# Nanobody against a DUF2007 domain-containing protein: mutation notes

The target is a DUF2007 domain-containing protein from Bacteroidota, and the binder is a nanobody, a single antibody domain that grips mainly through three loops, CDR1 to CDR3. Residues are numbered sequentially along each chain shown.

Target: MKNSDEITLLYTCSEIDAQVIKDMLEENQIGAMVINSMNSGLVAGFSGGLQGIESKVFVAEKDIDKAKEILEEFKNSLSTES

Starting nanobody: QVQLQESGGGLVQSGGSLRLSCAASRNLSDFILTGWYRQAPGNQRELVASILLSGITNYVDSVKGRFTISRDIAENTVYLQMNSLNPEDTAVYYCKGRRLRRRRLISYWGKGTQVTVSS

Here is the predicted structure of the unmutated complex.
Amino acid sequence: MKNSDEITLLYTCSEIDAQVIKDMLEENQIGAMVINSMNSGLVAGFSGGLQGIESKVFVAEKDIDKAKEILEEFKNSLSTES
Amino acid sequence: QVQLQESGGGLVQSGGSLRLSCAASRNLSDFILTGWYRQAPGNQRELVASILLSGITNYVDSVKGRFTISRDIAENTVYLQMNSLNPEDTAVYYCKGRRLRRRRLISYWGKGTQVTVSS
């Protein structure tokens, strides 16, 4: 029988944002895993050939709906920056 | 400067109720998250309940159905209504607020208020 704890991708973002999102998720009792990857083809090429870091935030499937609500709170707070 | 001040703690009999208040020195809308933590002697500080700016609440299992977090934005105050208290709820209760500034979460803590539940 498959475990309801299978992970799924919540969001792809910068490492800085991923750590904030993970902090918010964990404070709301949602486990989060951040996986960083080297992006050798950095989008837009503005880094002059330097590698970029892309972060993926994963949560358990059982938590995805709540995690999306928390993600939206994060996004809304960025847009209002007060 | 951000300050959080708890009140409403005290001694209560098992099965009783208390209401904690946390007054903030700035608008509650400046906090992406506010909430309550508690620390019993010999234990680490643990989450009790939190409320996001949008109003979404979160509770640890041990208090669900007994505690209610709420807030009054006009009064800049966050509340914790604690019903059906038992001795395991004995702890110092802390108010916490978190601001998101420049992609960083900054935490603010109150001084704490003692809640003691006698058996």

Structures and outcomes alike are computed, not measured: the effect of each mutation is inferred from how a structure prediction model scores the interface.

## The site

The nanobody sits on two helical stretches of the target, roughly Ile16 to Asn28 and Lys66 to Leu78, plus the loop residues Gln29 and Glu81. The surface is mixed. Ile16, Val20, Met24, Ile70, Phe74 and Leu78 are greasy, while Asp17, Asp23, Glu27, Glu69, Glu73 and Glu81 are acidic. The starting design is the first incumbent.

## Histidine in place of Ile32

Ile32, in CDR1, nestles against the target's Met24, Glu73 and Ser77. The mutant is inferior by the score, and the incumbent stays. His32 keeps only Met24, although the binder's Leu105 now reaches Met24 too. Histidine is more polar than isoleucine, which probably suits this partly greasy spot less well.

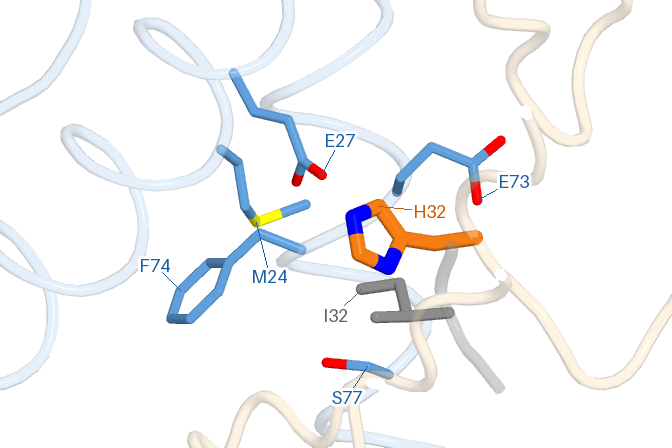
Histidine in place of Ile32, near target Met24, Glu27, Glu73, Phe74 and Ser77 (old side chain gray, new one orange, target blue). Here and below, any dashes link polar atoms that lie close in one sampled model; a bond that most other predictions lack is treated as absent in the text.

## Threonine in place of Arg98

Arg98, in CDR3, forms salt bridges with the target's Asp23 and Glu27. This mutant is predicted to bind more weakly, so Arg98 stays. Thr98 keeps a hydrogen bond to Glu27, but Tyr37 loses its own bond there. Threonine carries no charge, so the loss of both salt bridges is the likely reason.

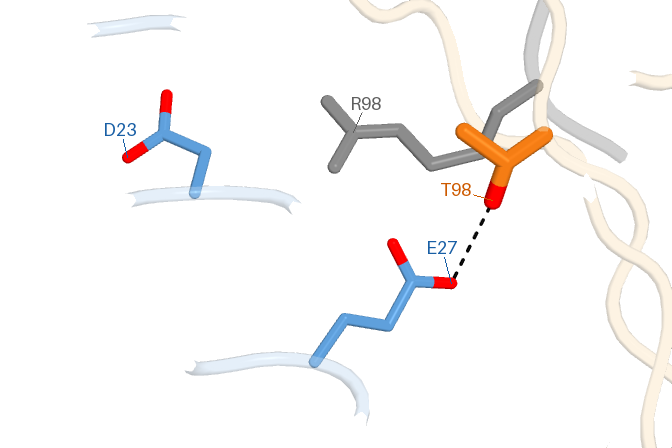
Threonine in place of Arg98, beside target Asp23 and Glu27.

## Phenylalanine in place of Leu105

Leu105, in CDR3, rests on the target's Val20 and Asp23. The mutation is predicted to diminish binding, and the incumbent is unchanged. The model is unsure of the mutant's pose, so its contacts can't be read. Phenylalanine's larger ring may simply fit poorly here.

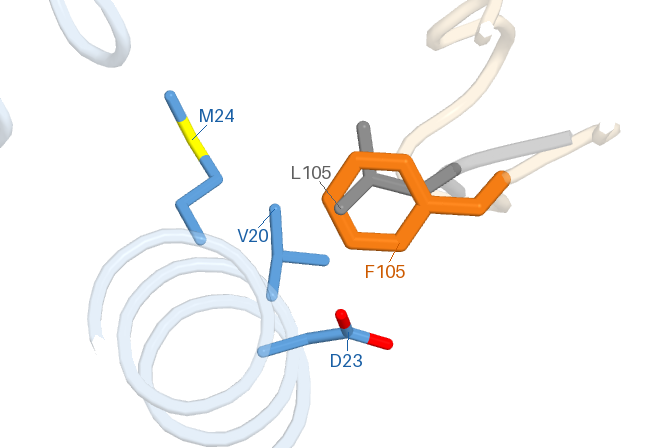
Phenylalanine in place of Leu105, with target Val20, Asp23 and Met24.

## Lysine in place of Ser54, histidine in place of Arg103, methionine in place of Arg104

In CDR2, Ser54 hydrogen-bonds to the target's Glu73 through both backbone and side chain. In CDR3, Arg103 lies on Asp17 and Leu78 and forms a salt bridge with Asp17, while Arg104 only grazes Val20. By the score, the triple mutant is inferior and is dropped. Lys54 keeps the backbone bond and lies against Glu73; His103 swaps the salt bridge for a hydrogen bond; Met104 has no steady contact. The lost charge pairing may matter, but the three mutations can't be separated.

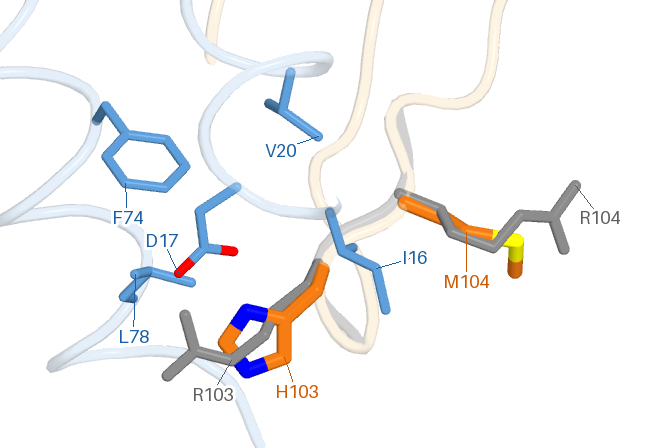
Histidine in place of Arg103 and methionine in place of Arg104, near target Ile16, Asp17, Val20, Phe74 and Leu78.

## Glutamate in place of Asp30, tyrosine in place of Leu33, tyrosine in place of Ser50

Asp30 has no steady contact, Leu33 in CDR1 lies against the target's Glu27, and Ser50 in CDR2 just brushes Asn28. The mutant is predicted to bind much more weakly, and none of its changes is kept. Its pose is too uncertain to read. Two bulky tyrosines may crowd the site, though the trial can't say which mutation does the harm.

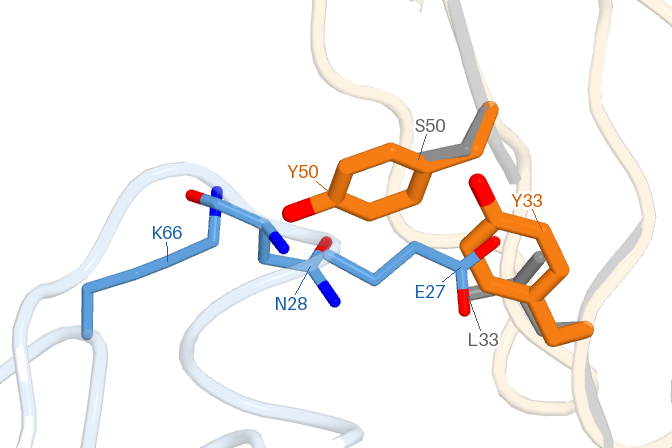
Tyrosines in place of Ser50 and Leu33, laid onto the earlier design's pose, with target Glu27, Asn28 and Lys66.

## Phenylalanine in place of Leu33, glutamate in place of Ser50, leucine in place of Tyr59

Leu33 and Ser50 have the same roles as before, and Tyr59 in CDR2 offers a backbone hydrogen bond to the target's Gln29. Again the score puts the mutant far below the incumbent, which stands. No reliable pose emerges. A new negative charge on a binder facing an acidic site is a plausible burden, but the blame is shared.

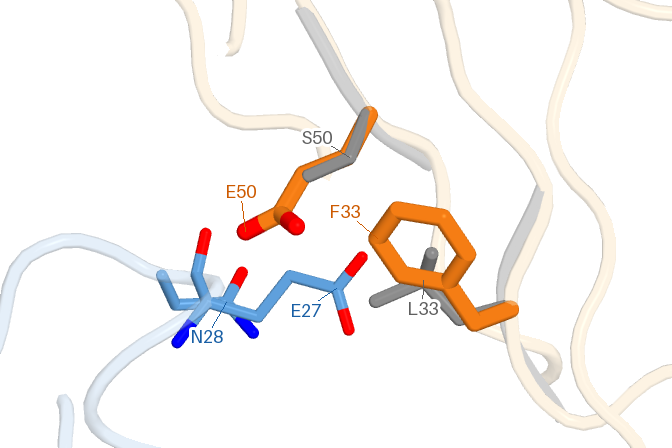
Phenylalanine in place of Leu33 and glutamate in place of Ser50, laid onto the earlier design's pose, with target Glu27 and Asn28.

## Glycine in place of Arg104

Arg104, in CDR3, makes only marginal contact with the target's Val20. Even so, this mutation is predicted to diminish binding severely, and Arg104 stays. The pose is uncertain, and so slight a contact doesn't explain so large a drop. Glycine's flexibility may loosen the loop.

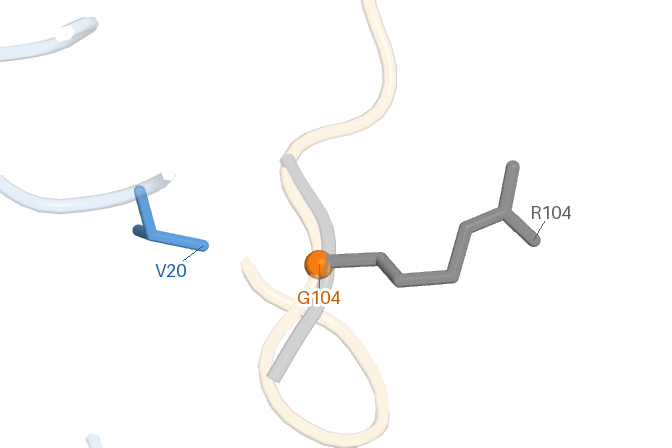
Glycine in place of Arg104, near target Val20.

## Methionine in place of Leu33

Leu33 is tested alone this time, still lying against the target's Glu27. The mutant is superior by the score and becomes the incumbent, carrying Met33 forward. Met33 touches both Met24 and Glu27. Nearby, Leu52 gains Ile70, Arg98 also lies along Glu27, and Asn58 trades Gln29 for the backbone of Asn28, while Tyr59 loses its backbone bond. Methionine's longer, flexible side chain probably helps it reach Met24.

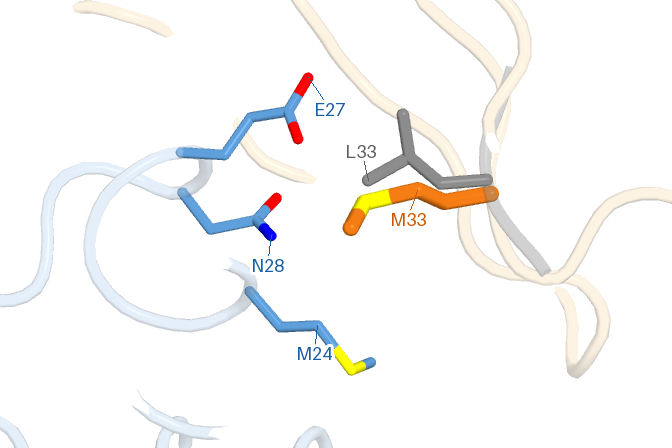
Methionine in place of Leu33, with target Met24, Glu27 and Asn28.

## Methionine in place of Leu100

Leu100, in CDR3, sits on the target's Phe74. The mutant scores level with the incumbent, and Leu100 is retained. Met100 touches Val20, Phe74 and Ser77, and Tyr59 regains its backbone bond to Gln29. Both side chains are greasy and cover Phe74, which may be why the swap is neutral.

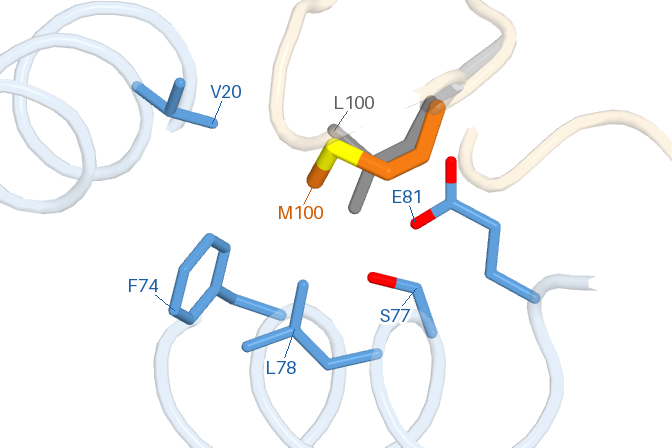
Methionine in place of Leu100, near target Val20, Phe74, Ser77, Leu78 and Glu81.

## Glutamate in place of Ser50, arginine in place of Ile56, methionine in place of Asn58

All three lie in CDR2. In the incumbent, Ser50 hydrogen-bonds to the target's Asn28, Ile56 lies against Glu69, and the Asn58 side chain bonds to the backbone of Asn28. The triple mutant is predicted to bind far more weakly and is discarded. Its pose can't be trusted. Swapping polar Asn58 for methionine probably costs a hydrogen bond, but no single mutation can be blamed.

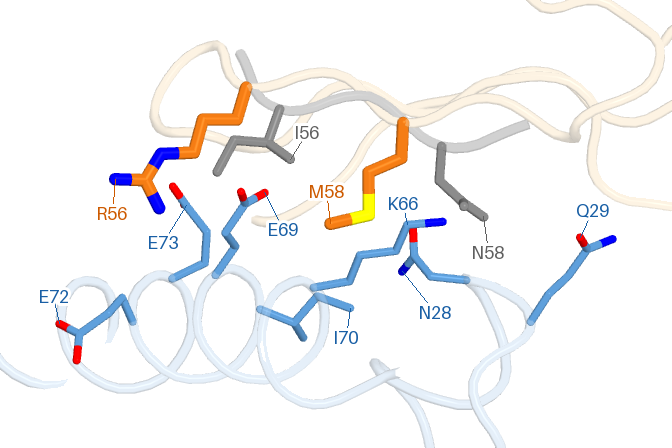
Methionine in place of Asn58 and arginine in place of Ile56, near target Asn28, Gln29, Lys66, Glu69, Ile70, Glu72 and Glu73.

## Histidine in place of Ile32, Arg98 and Arg101

Ile32 covers the target's Met24, Glu73 and Ser77; Arg98 pairs with Asp23 and Glu27; Arg101 comes only marginally near Glu81. The mutant is inferior by a wide margin, leaving the incumbent in place. No pose is clear enough to read. Histidine is mostly uncharged at neutral pH, so weaker pairing with the acidic residues is a likely part of the cause.

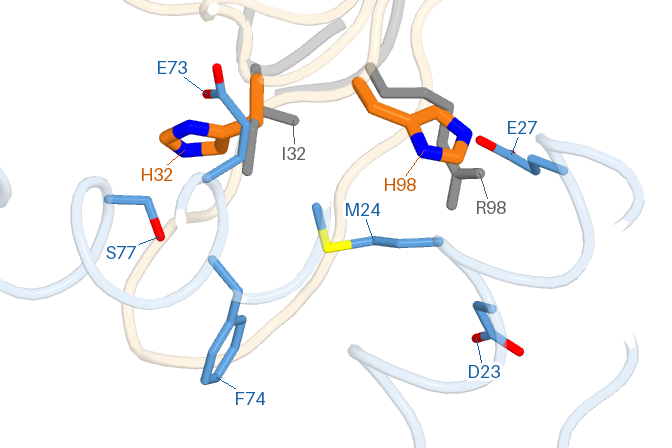
Histidines in place of Ile32 and Arg98, with target Asp23, Met24, Glu27, Glu73, Phe74 and Ser77.

## Valine in place of Leu100

Leu100 still sits on the target's Phe74. Here the mutation is predicted to diminish binding sharply, and Leu100 stays. Val100 touches Ser77 but not Phe74, despite new hydrogen bonds to Gln29 from Asn58 and the Tyr59 backbone. Valine is shorter than leucine or methionine and probably can't cover Phe74.

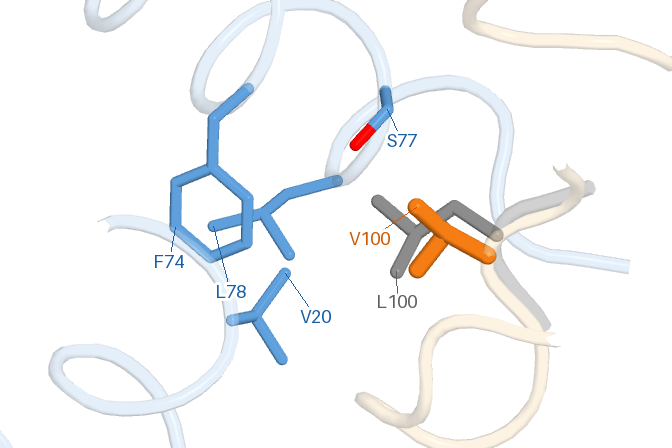
Valine in place of Leu100, with target Val20, Phe74, Ser77 and Leu78.

## Phenylalanine in place of Ser50

Ser50 hydrogen-bonds to the target's Asn28. The mutant is predicted to bind more weakly than the incumbent, which keeps its serine. Phe50 lies against Glu27, where Tyr37 no longer packs, and the Asn28 bond is gone. A large, greasy ring can't replace that bond, a likely reason for the drop.

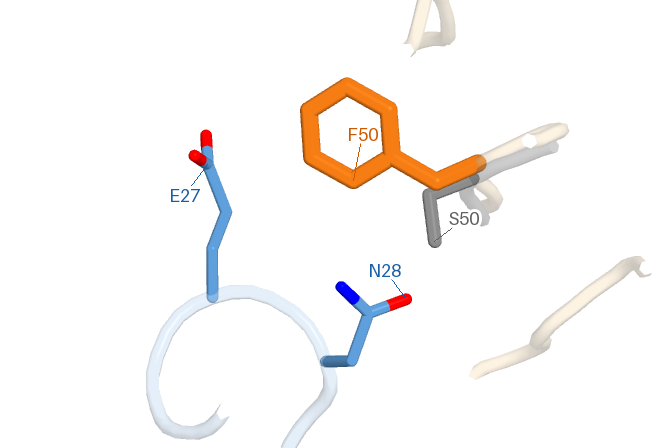
Phenylalanine in place of Ser50, with target Glu27 and Asn28.

## Proline in place of Arg98

Arg98 pairs with the target's Asp23 and Glu27 and also lies along Glu27. By the score the mutant is greatly inferior, so the arginine remains. The pose is unreliable. Proline has no charge to offer the two acids, and its rigid ring may also disturb the loop.

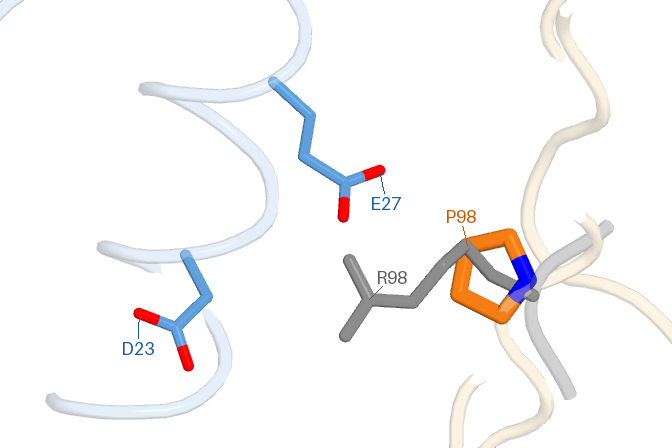
Proline in place of Arg98, beside target Asp23 and Glu27.

## Glycine in place of Thr57

Thr57, in CDR2, hydrogen-bonds to the target's Lys66 through its backbone. The mutation leaves predicted binding about where it was, and the incumbent is kept. Gly57 has no steady contact; bonds from Leu53 and Asn58 disappear while one from Tyr59 to Gln29 appears. The threonine side chain makes no listed contact, so there is probably little to lose.

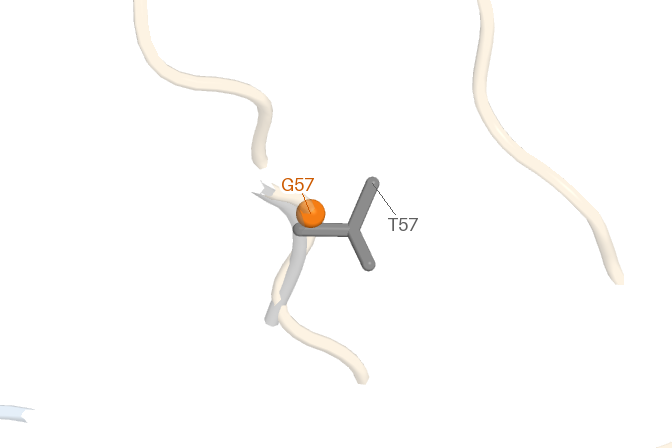
Glycine in place of Thr57, with no target residue close enough to be drawn.

## Isoleucine in place of Leu53, glutamine in place of Ser54, arginine in place of Lys96

Leu53 gives a backbone hydrogen bond to the target's Glu73, Ser54 bonds to Glu73 through backbone and side chain, and Lys96 in CDR3 pairs with Glu27. The mutant is inferior by the score and goes no further. Ile53 keeps its bond and Arg96 its salt bridge, but Gln54 only leans on Glu73. Losing Ser54's bonds may be the cost, though the mutations were not tested apart.

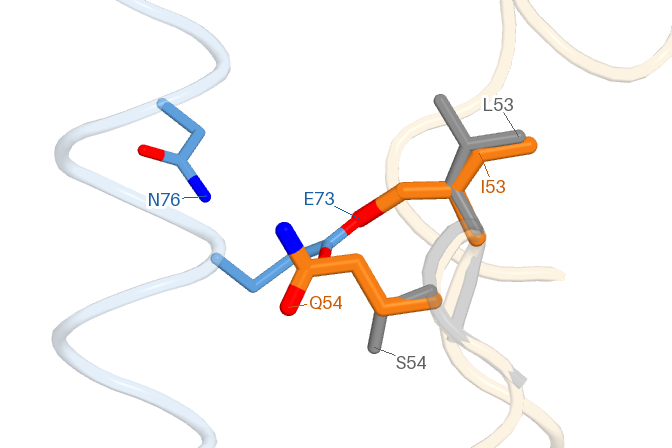
Glutamine in place of Ser54 and isoleucine in place of Leu53, near target Glu73 and Asn76.

## Lysine in place of Leu53, threonine in place of Asn58, alanine in place of Ser107

Leu53 gives its backbone bond to the target's Glu73, Asn58 bonds to the backbone of Asn28, and Ser107 in CDR3 touches nothing steadily. The triple mutant is predicted to bind more tightly and becomes the incumbent, with all three changes carried forward. Thr58 hydrogen-bonds to Asn28 and Lys66 and lies against Asn28 and Gln29. Lys53 barely reaches Glu73 and Thr80, and Ala107 touches nothing. Thr58's polar contacts may help, but the gain belongs to the set.

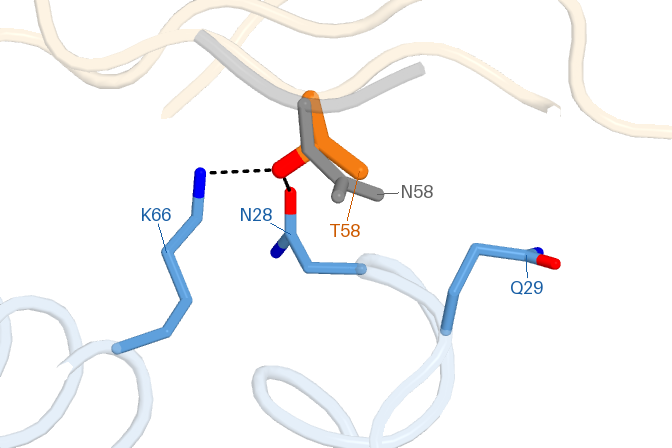
Threonine in place of Asn58, with target Asn28, Gln29 and Lys66.

## Tyrosine in place of Leu52

Leu52, in CDR2, covers the target's Ile70 and Glu73. The mutation is predicted to diminish binding, and Leu52 stays. Tyr52 gains Met24 and a hydrogen bond to Asn28 but loses Ile70, while Met33 loses Met24. The bulkier tyrosine probably displaces good greasy contacts.

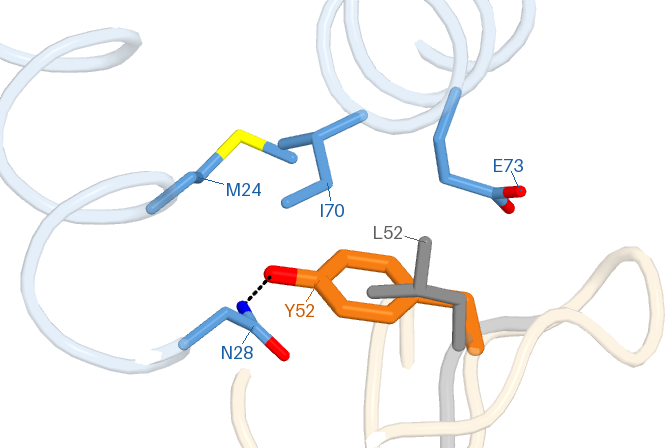
Tyrosine in place of Leu52, with target Met24, Asn28, Ile70 and Glu73.

## Threonine in place of Ser50

Ser50 hydrogen-bonds to the target's Asn28. The mutant is superior by the score and replaces the incumbent, now with Thr50. The bond to Asn28 persists, and the contacts don't explain the gain. Threonine's extra methyl group may fill a little space.

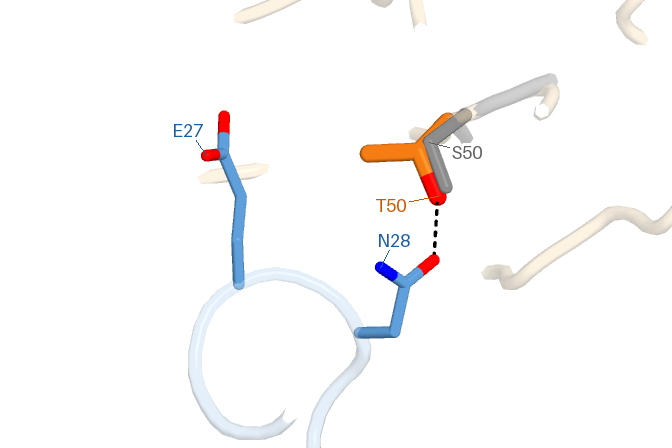
Threonine in place of Ser50, with target Glu27 and Asn28.

## The overall best

The last incumbent is the overall best, with Met33, Thr50, Lys53, Thr58 and Ala107. It is predicted to bind far more tightly than the starting design.

Final nanobody: QVQLQESGGGLVQSGGSLRLSCAASRNLSDFIMTGWYRQAPGNQRELVATILKSGITTYVDSVKGRFTISRDIAENTVYLQMNSLNPEDTAVYYCKGRRLRRRRLIAYWGKGTQVTVSS

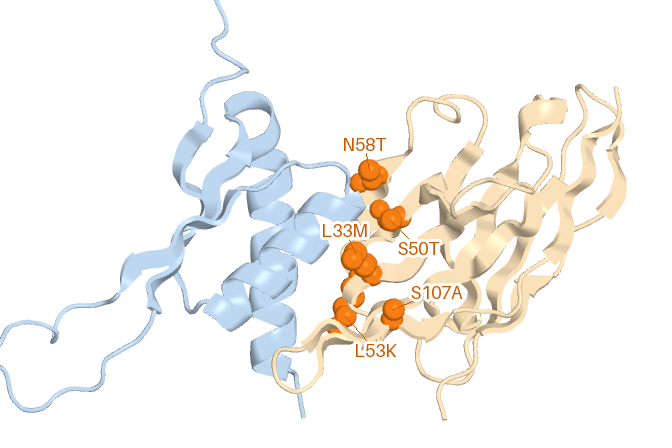
The whole final complex, target pale blue and binder pale orange, with side chains that differ from the start as orange spheres.

## What this target wants from a binder

The predictions favor a greasy core ringed by positive charge. Leu52 and Leu105 do better than the aromatics tried there, and Ile32 better than histidine. Position 100 needs a side chain long enough to cover Phe74: leucine and methionine serve, valine doesn't. Position 33 favors flexible methionine; the aromatics there failed only in company.

Arg98 should stay positively charged to face Asp23 and Glu27, since every replacement loses ground. Lys96 and Arg103 also pair with acids, though neither was tested alone. Arg104 is worth keeping, for reasons the contacts don't show.

Position 50 favors a small, polar residue that can bond to Asn28. Phenylalanine does worse there, and tyrosine and glutamate appear only in failed combinations. Ser54 looks worth keeping for its bonds to Glu73, and Thr58 looks promising, but both rest on grouped mutations. Position 57 tolerates glycine. Above all, avoid bulk at positions 50 and 52, and avoid giving up positive charge opposite the target's acids.